# A minibinder against a MoaD/ThiS family protein

A phenylalanine projects from a strand at the heart of this binding site, with other aromatic rings beside it and polar and charged residues around the rim. It belongs to the target, a MoaD/ThiS family protein from the TACK group of archaea.

Target sequence: MEGGGLRVKVVLASIYREAAGVKELDLNLPEGATLRDLLLKLAELYGGPFTRLMAEDGSISRDALLFVNGMSLRDASSKLKEGDFVFIASENVEAEASFIKNK

Starting binder: DEEVKEKFKEANQEIMFLMADFLDKILESGFKVEERREIIREAYEKAEEIFEKYREYFEDDEEYDEKFKKTFYALINVLKKQEDEAKERENQ

A model of the two together, with the target as the first chain:
Amino acid sequence: MEGGGLRVKVVLASIYREAAGVKELDLNLPEGATLRDLLLKLAELYGGPFTRLMAEDGSISRDALLFVNGMSLRDASSKLKEGDFVFIASENVEAEASFIKNK
Amino acid sequence: DEEVKEKFKEANQEIMFLMADFLDKILESGFKVEERREIIREAYEKAEEIFEKYREYFEDDEEYDEKFKKTFYALINVLKKQEDEAKERENQ
Repeated sequence: MEGGGLRVKVVLASIYREAAGVKELDLNLPEGATLRDLLLKLAELYGGPFTRLMAEDGSISRDALLFVNGMSLRDASSKLKEGDFVFIASENVEAEASFIKNK
Repeated sequence: DEEVKEKFKEANQEIMFLMADFLDKILESGFKVEERREIIREAYEKAEEIFEKYREYFEDDEEYDEKFKKTFYALINVLKKQEDEAKERENQ
């Protein structure tokens, strides 16, 4: 049927696309990986706004648009599946621009 | 069935790519009023095209019809938020 591990497709927009330098990427994750594991992996790869996307307690930034397979998913402990399609963007475009200028 | 599931994946991806492209264009516009209006108008037009393209695949499957509409209205809410913000700037 399928092999070991998980492969997910990630689509990025706004500040996350800017930070990563790509619109989309495929990621391989260990079997059993959660949304938390994915978000930590992205923070490891790209830094910047990805490090602030999820708080230490697992809560996801209120400005983040985070969809898995077209459905909003904000529970960091949720398990991912092979072939999952993940979308990450920030809806707060004006605040993001101001924040960049103040940094 | 498998065809419905595959069409749902296609529809989701088109919706998410439109949402991504829209947000990127808004950010890149430098918040110019006329440019933002056109980006928003075009996004609504493309959203309507996606809805018309895919709705027939799901109308006989209550579960996927509900899921498709939920994803579609998530896109509409993103467009509407930017439209409302653009109107706020015009009043400034």

That phenylalanine is the target's F87, and its aromatic neighbours are F67 and F85. The 92-residue binder meets this surface mainly with helices 1 and 3. All structures and binding effects described here come from computation, and none from experiment. Each mutant is built on, and compared with, the working design, meaning the best binder so far. Substitutions are always in the binder.

## M16→F + M19→P

Both methionines lie in helix 1 and rest on target F67 and F87, and M16 also reaches target F85. For this mutant, the predicted affinity declines steeply. No reliable bound arrangement emerges, so there are no new contacts to read. Proline probably disrupts the helix, and the rigid phenylalanine may also fit poorly.

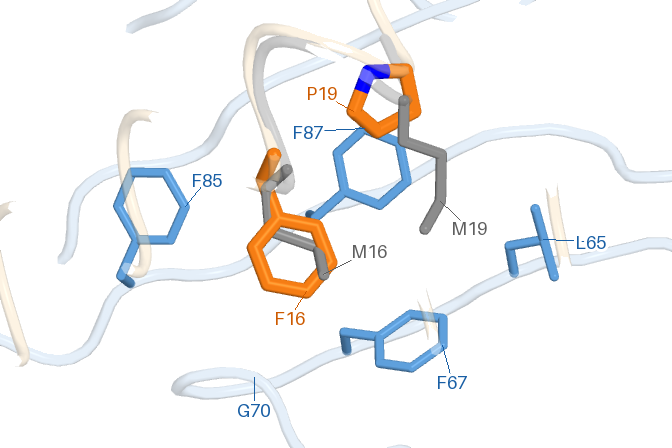
M16→F + M19→P near target F67, F85 and F87, with old side chains in gray, new ones in orange and target residues in blue. Only one of the repeated predictions is pictured each time, with dashes for its possible hydrogen bonds; only those that persist from model to model count as bonds in the text.

## M19→I + A20→M

M19 spans target F67 and F87, while its small neighbour A20 touches only F87. The computed effect of these substitutions is to weaken binding greatly. I19 loses target F67, M20 extends to target A13 and R17, and binder Q13 and F17 lose their contacts. The longer side chain at position 20 may lever helix 1 away, though the isoleucine could share the blame.

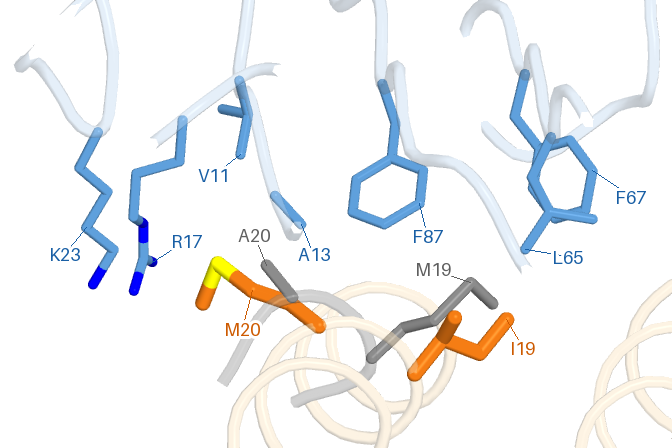
M19→I + A20→M near target A13, R17, F67 and F87.

## K67→R + K70→R

In helix 3, K67 has no lasting target contact, and K70 leans on target M71. In this mutant, the modelled interaction is essentially preserved, and the starting design stays. R67 finds no steady partner, and R70 only grazes M71. Both substitutions conserve charge, which may explain the indifference.

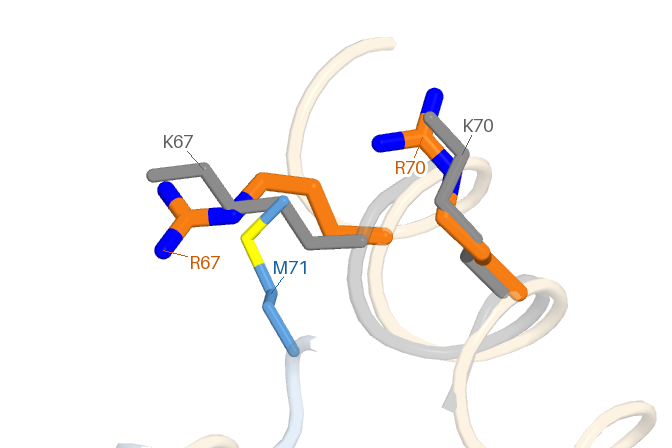
K67→R + K70→R beside target M71.

## N12→L + S29→A

In helix 1, N12 hydrogen-bonds to the backbone of target N69 and touches target G70, while S29 has no regular partner. For the binder carrying this pair, predicted association is favored over the working design, and both substitutions are kept.

L12 trades the hydrogen bond for packing against target N69 and F85, while A29 stays out of contact. Binder F17 and F31 let go of target E24 and V93, respectively. Covering the edge of the aromatic patch is a plausible benefit, although neither substitution is tested alone.

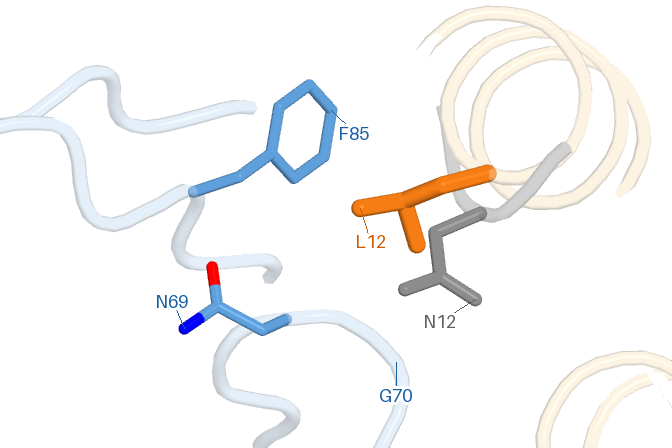
N12→L near target N69, G70 and F85.

## Q13→H + L27→F

Q13 touches target F85, and L27, further along helix 1, meets target S14, E96 and I100. The mutant's expected affinity holds about steady, and it is not adopted. H13 retains F85, while F27 adds target I15 and E18 to the leucine's partners. A wider footprint brings no evident gain here.

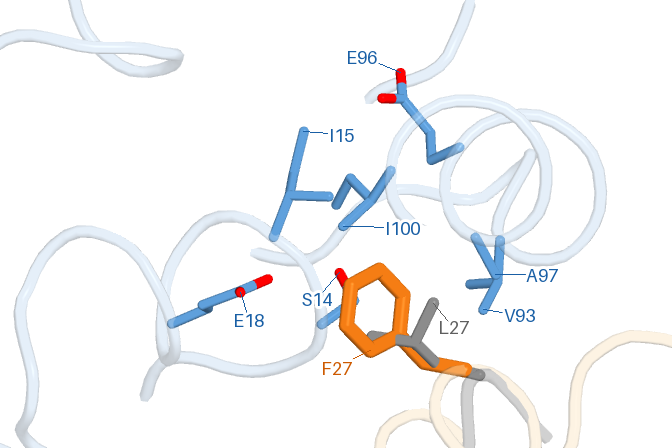
L27→F among target S14, I15, E18, E96 and I100.

## A20→G + K81→R

A20 sits against target F87, and K81 in helix 3 forms a salt bridge with target E91. What the pair does to predicted binding is strengthen it, so both substitutions join the working design.

G20 only brushes target A13 and F87, and R81 keeps the bridge. The contacts do not explain the gain. Losing a methyl group may let the helix settle more comfortably, or arginine may pair better with the carboxylate.

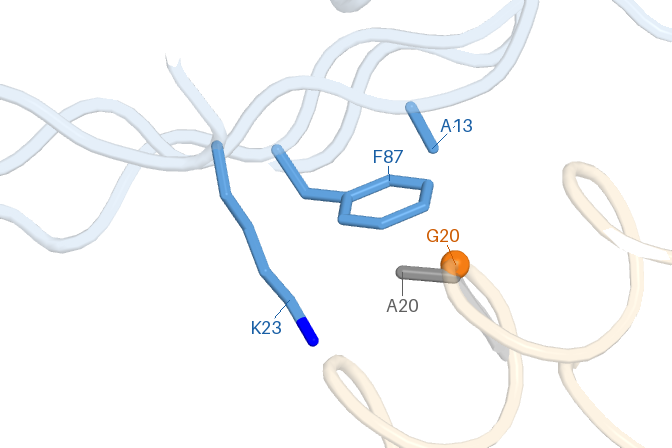
A20→G near target A13, K23 and F87.

## M19→I + A74→I

M19 and helix 3's A74 both touch target F67, and M19 also meets target F87. In this mutant, the computed interaction is greatly weakened. I74 still touches F67, but I19 again loses it, and binder V78 parts from target L65. Isoleucine branches close to the backbone, so it may lack methionine's reach at one position and crowd the other.

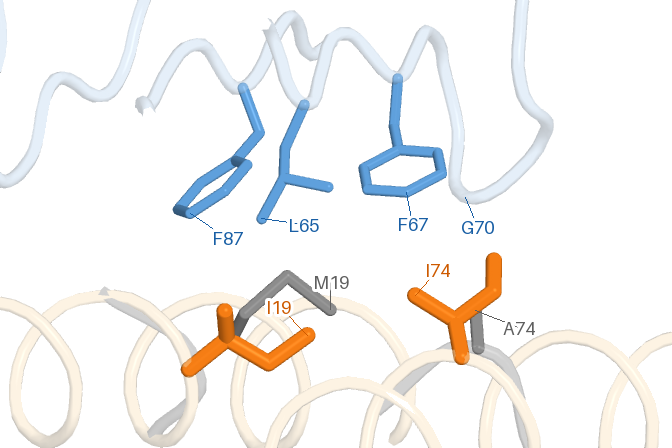
M19→I + A74→I near target L65, F67 and F87.

## M16→L + K70→E

M16 now contacts target F67, G70, F85 and F87, while K70 lies along target M71. With these substitutions, predicted association is strongly disfavored relative to the working design. L16 keeps the rings but loses G70, and E70 scarcely reaches M71. The cost may come from the shorter, oppositely charged side chain at 70, from leucine's fit among its present neighbours, or from both.

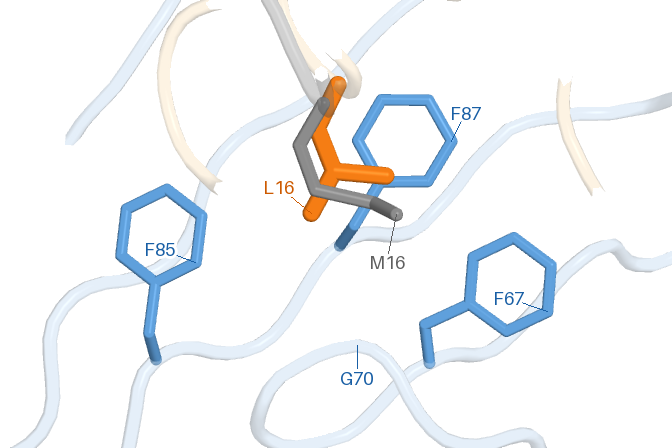
M16→L against target F67, G70, F85 and F87.

## T71→N + R89→K

In helix 3, T71 hydrogen-bonds to the backbone of target G70, and R89 rests against target E94. The mutant's modelled affinity falls sharply. N71 touches G70 without the hydrogen bond. Salt bridges appear from K89 to target E94 and from binder D21 to target R17, but they do not rescue the design, which suggests that the backbone bond matters more.

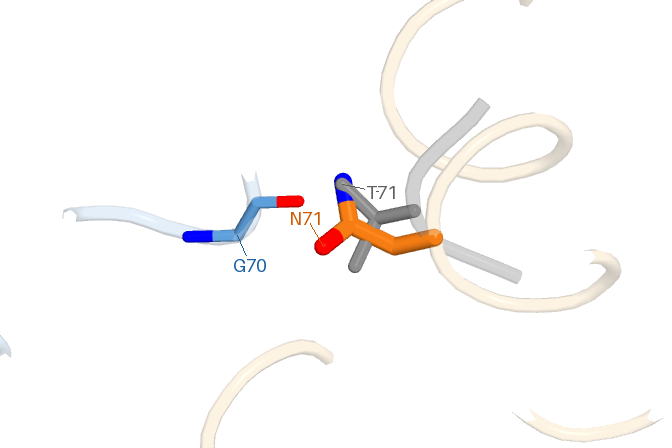
T71→N beside target G70.

## T71→N + A74→I

T71, bonded to target G70, lies about a helical turn from A74, which faces target F67. Together these substitutions are predicted to weaken binding severely. Both new residues touch the same partners, and binder L12 gains contact with G70, but the hydrogen bond is again missing. Asparagine seems a poor stand-in for the threonine hydroxyl, and bulk at 74 may add to the penalty.

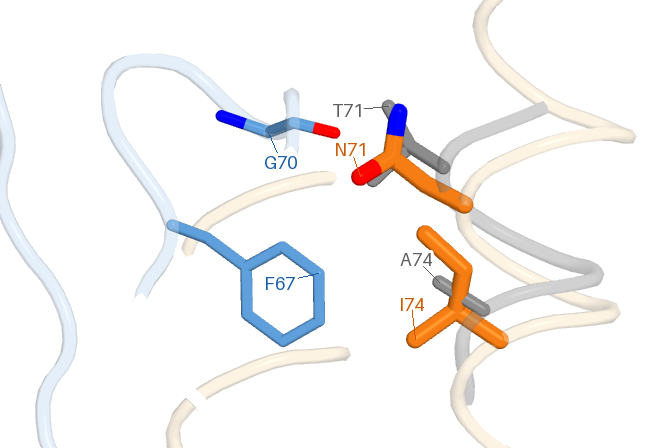
T71→N + A74→I near target F67 and G70.

## Q13→L + D24→Y

Q13 lies against target F85. D24, also in helix 1, touches target A13, hydrogen-bonds to the backbone of target S14 and forms a salt bridge with target R17. In this mutant, the expected interaction is much weaker.

L13 has no steady partner, and binder V78 leaves target L65. Y24 lies against R17 and hydrogen-bonds to target E18, while binder D21 and the G20 backbone also engage R17. These links probably cannot replace a short carboxylate that satisfies both backbone and charge near the start of a target helix.

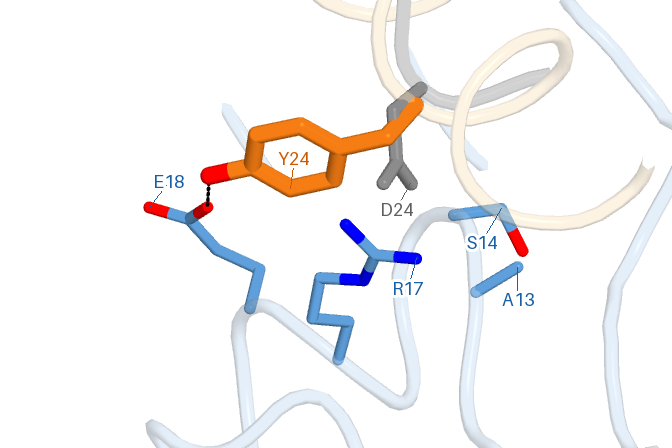
D24→Y among target A13, S14, R17 and E18.

## A74→K + E85→T

A74 meets target F67, and E85, later in helix 3, sits near the like charge of target E94. For this binder, computed association is disfavored relative to the working design. K74 stretches across target F67, G70 and M71, and T85 hardly meets E94. Placing a charge against a nonpolar surface may cost more than any relief of repulsion returns.

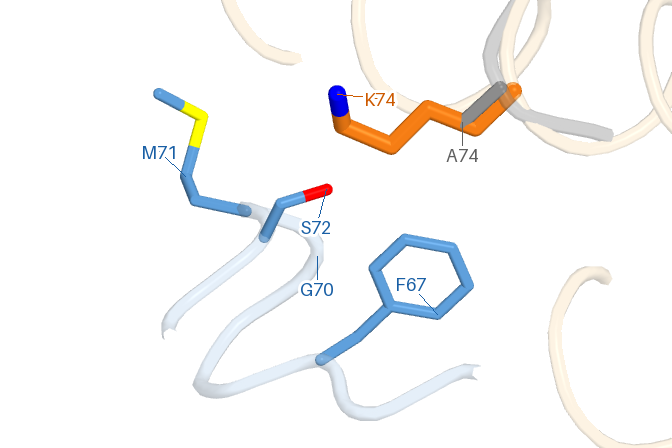
A74→K near target F67, G70 and M71.

## F17→L + D21→L

In helix 1, F17 covers target V11, and D21 forms a salt bridge with target K23. The mutant's predicted affinity drops a long way. L17 only skims V11, and L21 makes no lasting contact. Either the lost charge pair or the thinner packing could be responsible.

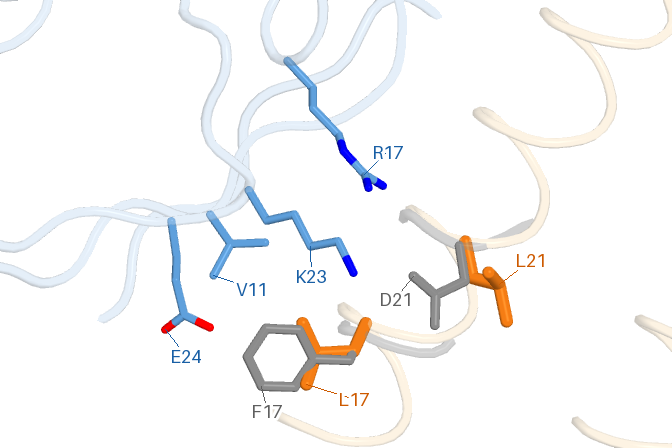
F17→L + D21→L near target V11, R17 and K23.

## F17→M + K70→H

F17 and K70 rest on target V11 and M71, respectively. The modelled effect of replacing them is to leave binding much as it is, and the working design stands. M17 and H70 keep those partners, while binder E85 is no longer close to target E94. Both positions appear to accept other side chains that maintain the packing.

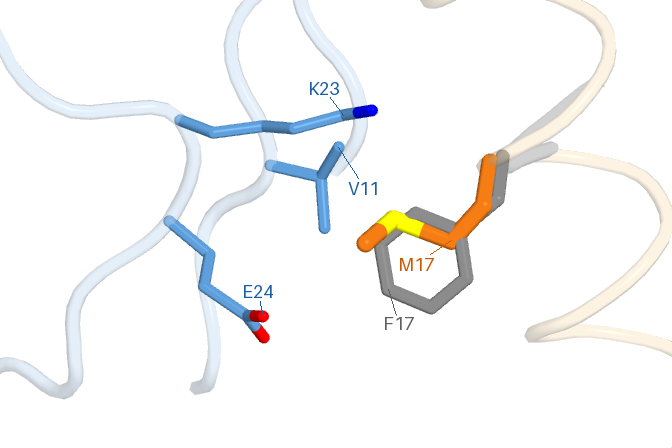
F17→M near target V11, K23 and E24.

## L12→G + F17→L

L12 touches target N69 and F85, and F17 touches target V11. In this mutant, the predicted interaction is roughly preserved, and neither substitution is kept.

G12 makes only glancing contact with target G70, but binder F8 and K67 now reach target M71, perhaps in compensation. L17 holds on to V11. Its tolerance here suggests that the loss with F17→L + D21→L owes more to removing the aspartate, or to that particular combination.

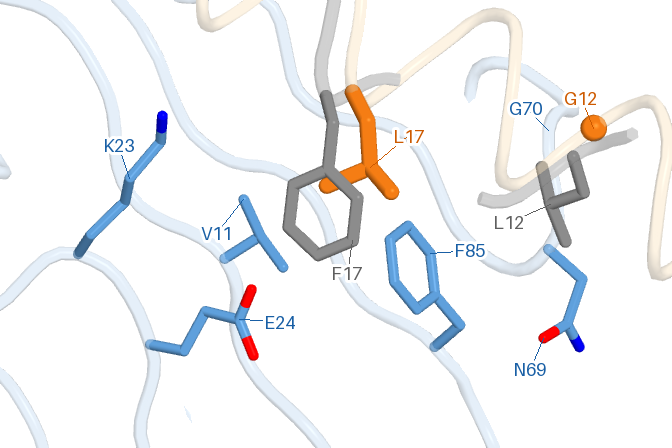
L12→G + F17→L near target V11, N69, G70 and F85.

## L12→S + M16→L

L12 lies against target N69 and F85, one turn from M16, which contacts the target's aromatic patch and G70. For the binder carrying both substitutions, predicted association is favored, and it becomes the working design.

S12 sits against target G70, and L16 against target F67 and F87. Binder F8 gains target G70 and M71, and binder M19 gains target L65, while binder L27 loses target E96. Since M16→L fares badly alongside L12 and E70, context evidently matters. A small residue at 12 may let helix 1 close on the target loop.

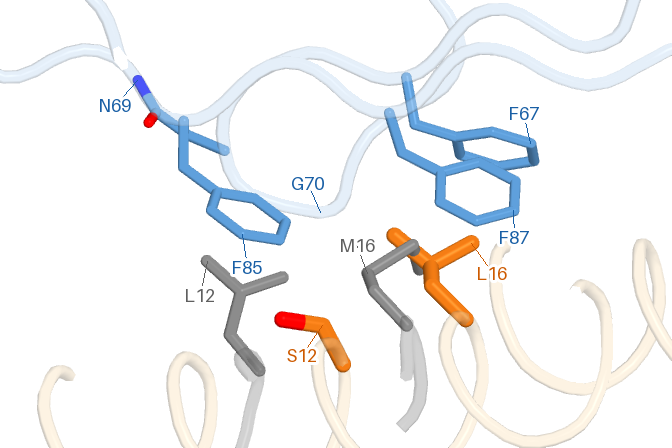
L12→S + M16→L near target F67, G70, F85 and F87.

## F31→N + Q82→E

F31, in a loop, now has no steady target contact, while Q82 in helix 3 hydrogen-bonds to the backbone of target E91. The mutant's computed affinity declines. N31 remains unengaged, and E82 touches target V93 but loses the bond. A likely reason is that glutamate lacks glutamine's hydrogen-bond donor and brings negative charge to an acidic loop, though an indirect effect of N31 is possible.

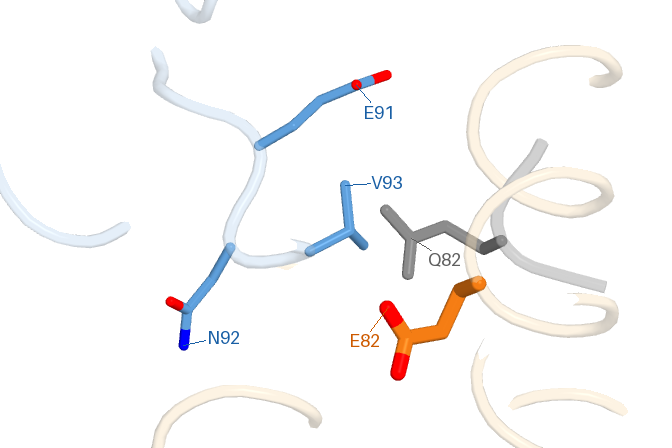
Q82→E beside target E91, N92 and V93.

## L23→Y + R89→Y

L23 in helix 1 nestles against target V93, and R89 forms a salt bridge with target E94. What the tyrosines do to predicted binding is weaken it drastically, and they are discarded. No dependable placement of the binder is found, so crowding at 23 and loss of the charge pair at 89 remain conjectures.

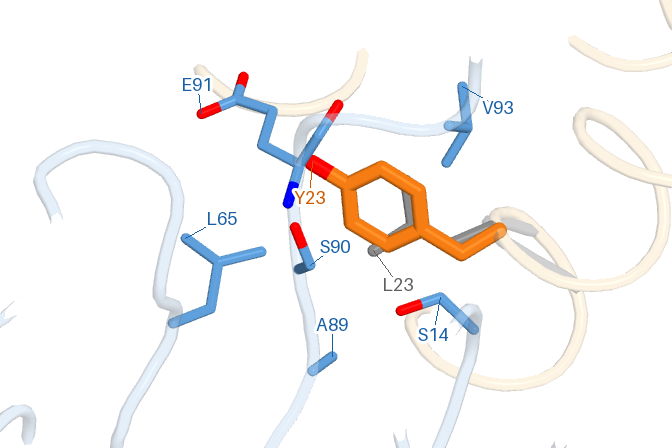
L23→Y, overlaid on the working design's pose, near target L65, E91 and V93.

## The resulting design

The best design overall is the L12→S + M16→L mutant: DEEVKEKFKEASQEILFLMGDFLDKILEAGFKVEERREIIREAYEKAEEIFEKYREYFEDDEEYDEKFKKTFYALINVLKRQEDEAKERENQ

Relative to the start, it carries N12→S + M16→L + A20→G + S29→A + K81→R. It is predicted to bind far better, and its interface is modelled with confidence.

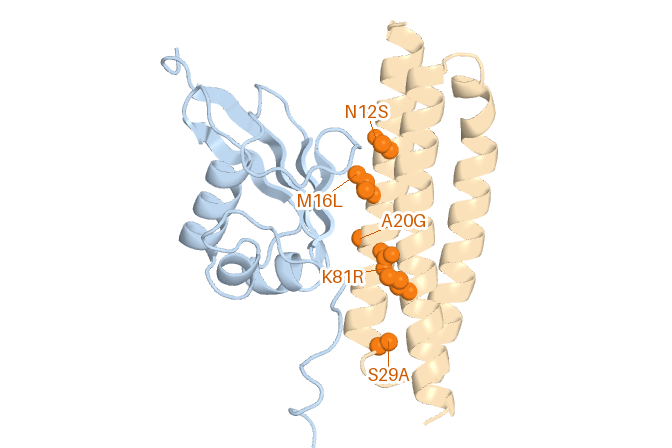
The whole final complex, with the target in pale blue, the binder in pale orange and side chains that differ from the start as orange spheres.

## What this target wants from a binder

The predictions favor a close-fitting nonpolar centre over target F67 and F87: leucine or methionine at binder position 16, methionine at 19, glycine or alanine at 20 and alanine at 74. Binder V78 and L23 extend this surface to target L65 and V93. Leucine at 16 does well in the company of serine at 12, with binder F8 reaching target G70 and M71.

Around that centre, they favor precisely placed polar groups. Binder D24, T71 and Q82 hydrogen-bond to the backbone of target S14, G70 and E91, respectively, and every mutant that replaces one of them fares worse. Charges are best complemented, with acidic residues at 21 and 24 toward target K23 and R17, and arginines at 36, 81 and 89 toward target E91 and E94. Positions 17, 27, 67 and 70 accept some variety.

Because the substitutions come in pairs, individual blame is uncertain. Still, the predictions argue against proline or isoleucine at 19, added bulk at 20, 23 or 74, an aromatic ring at 16, and negative charge at 70 or 82. Extra contacts at the rim do not appear to repay the loss of a backbone hydrogen bond or of a snug central fit.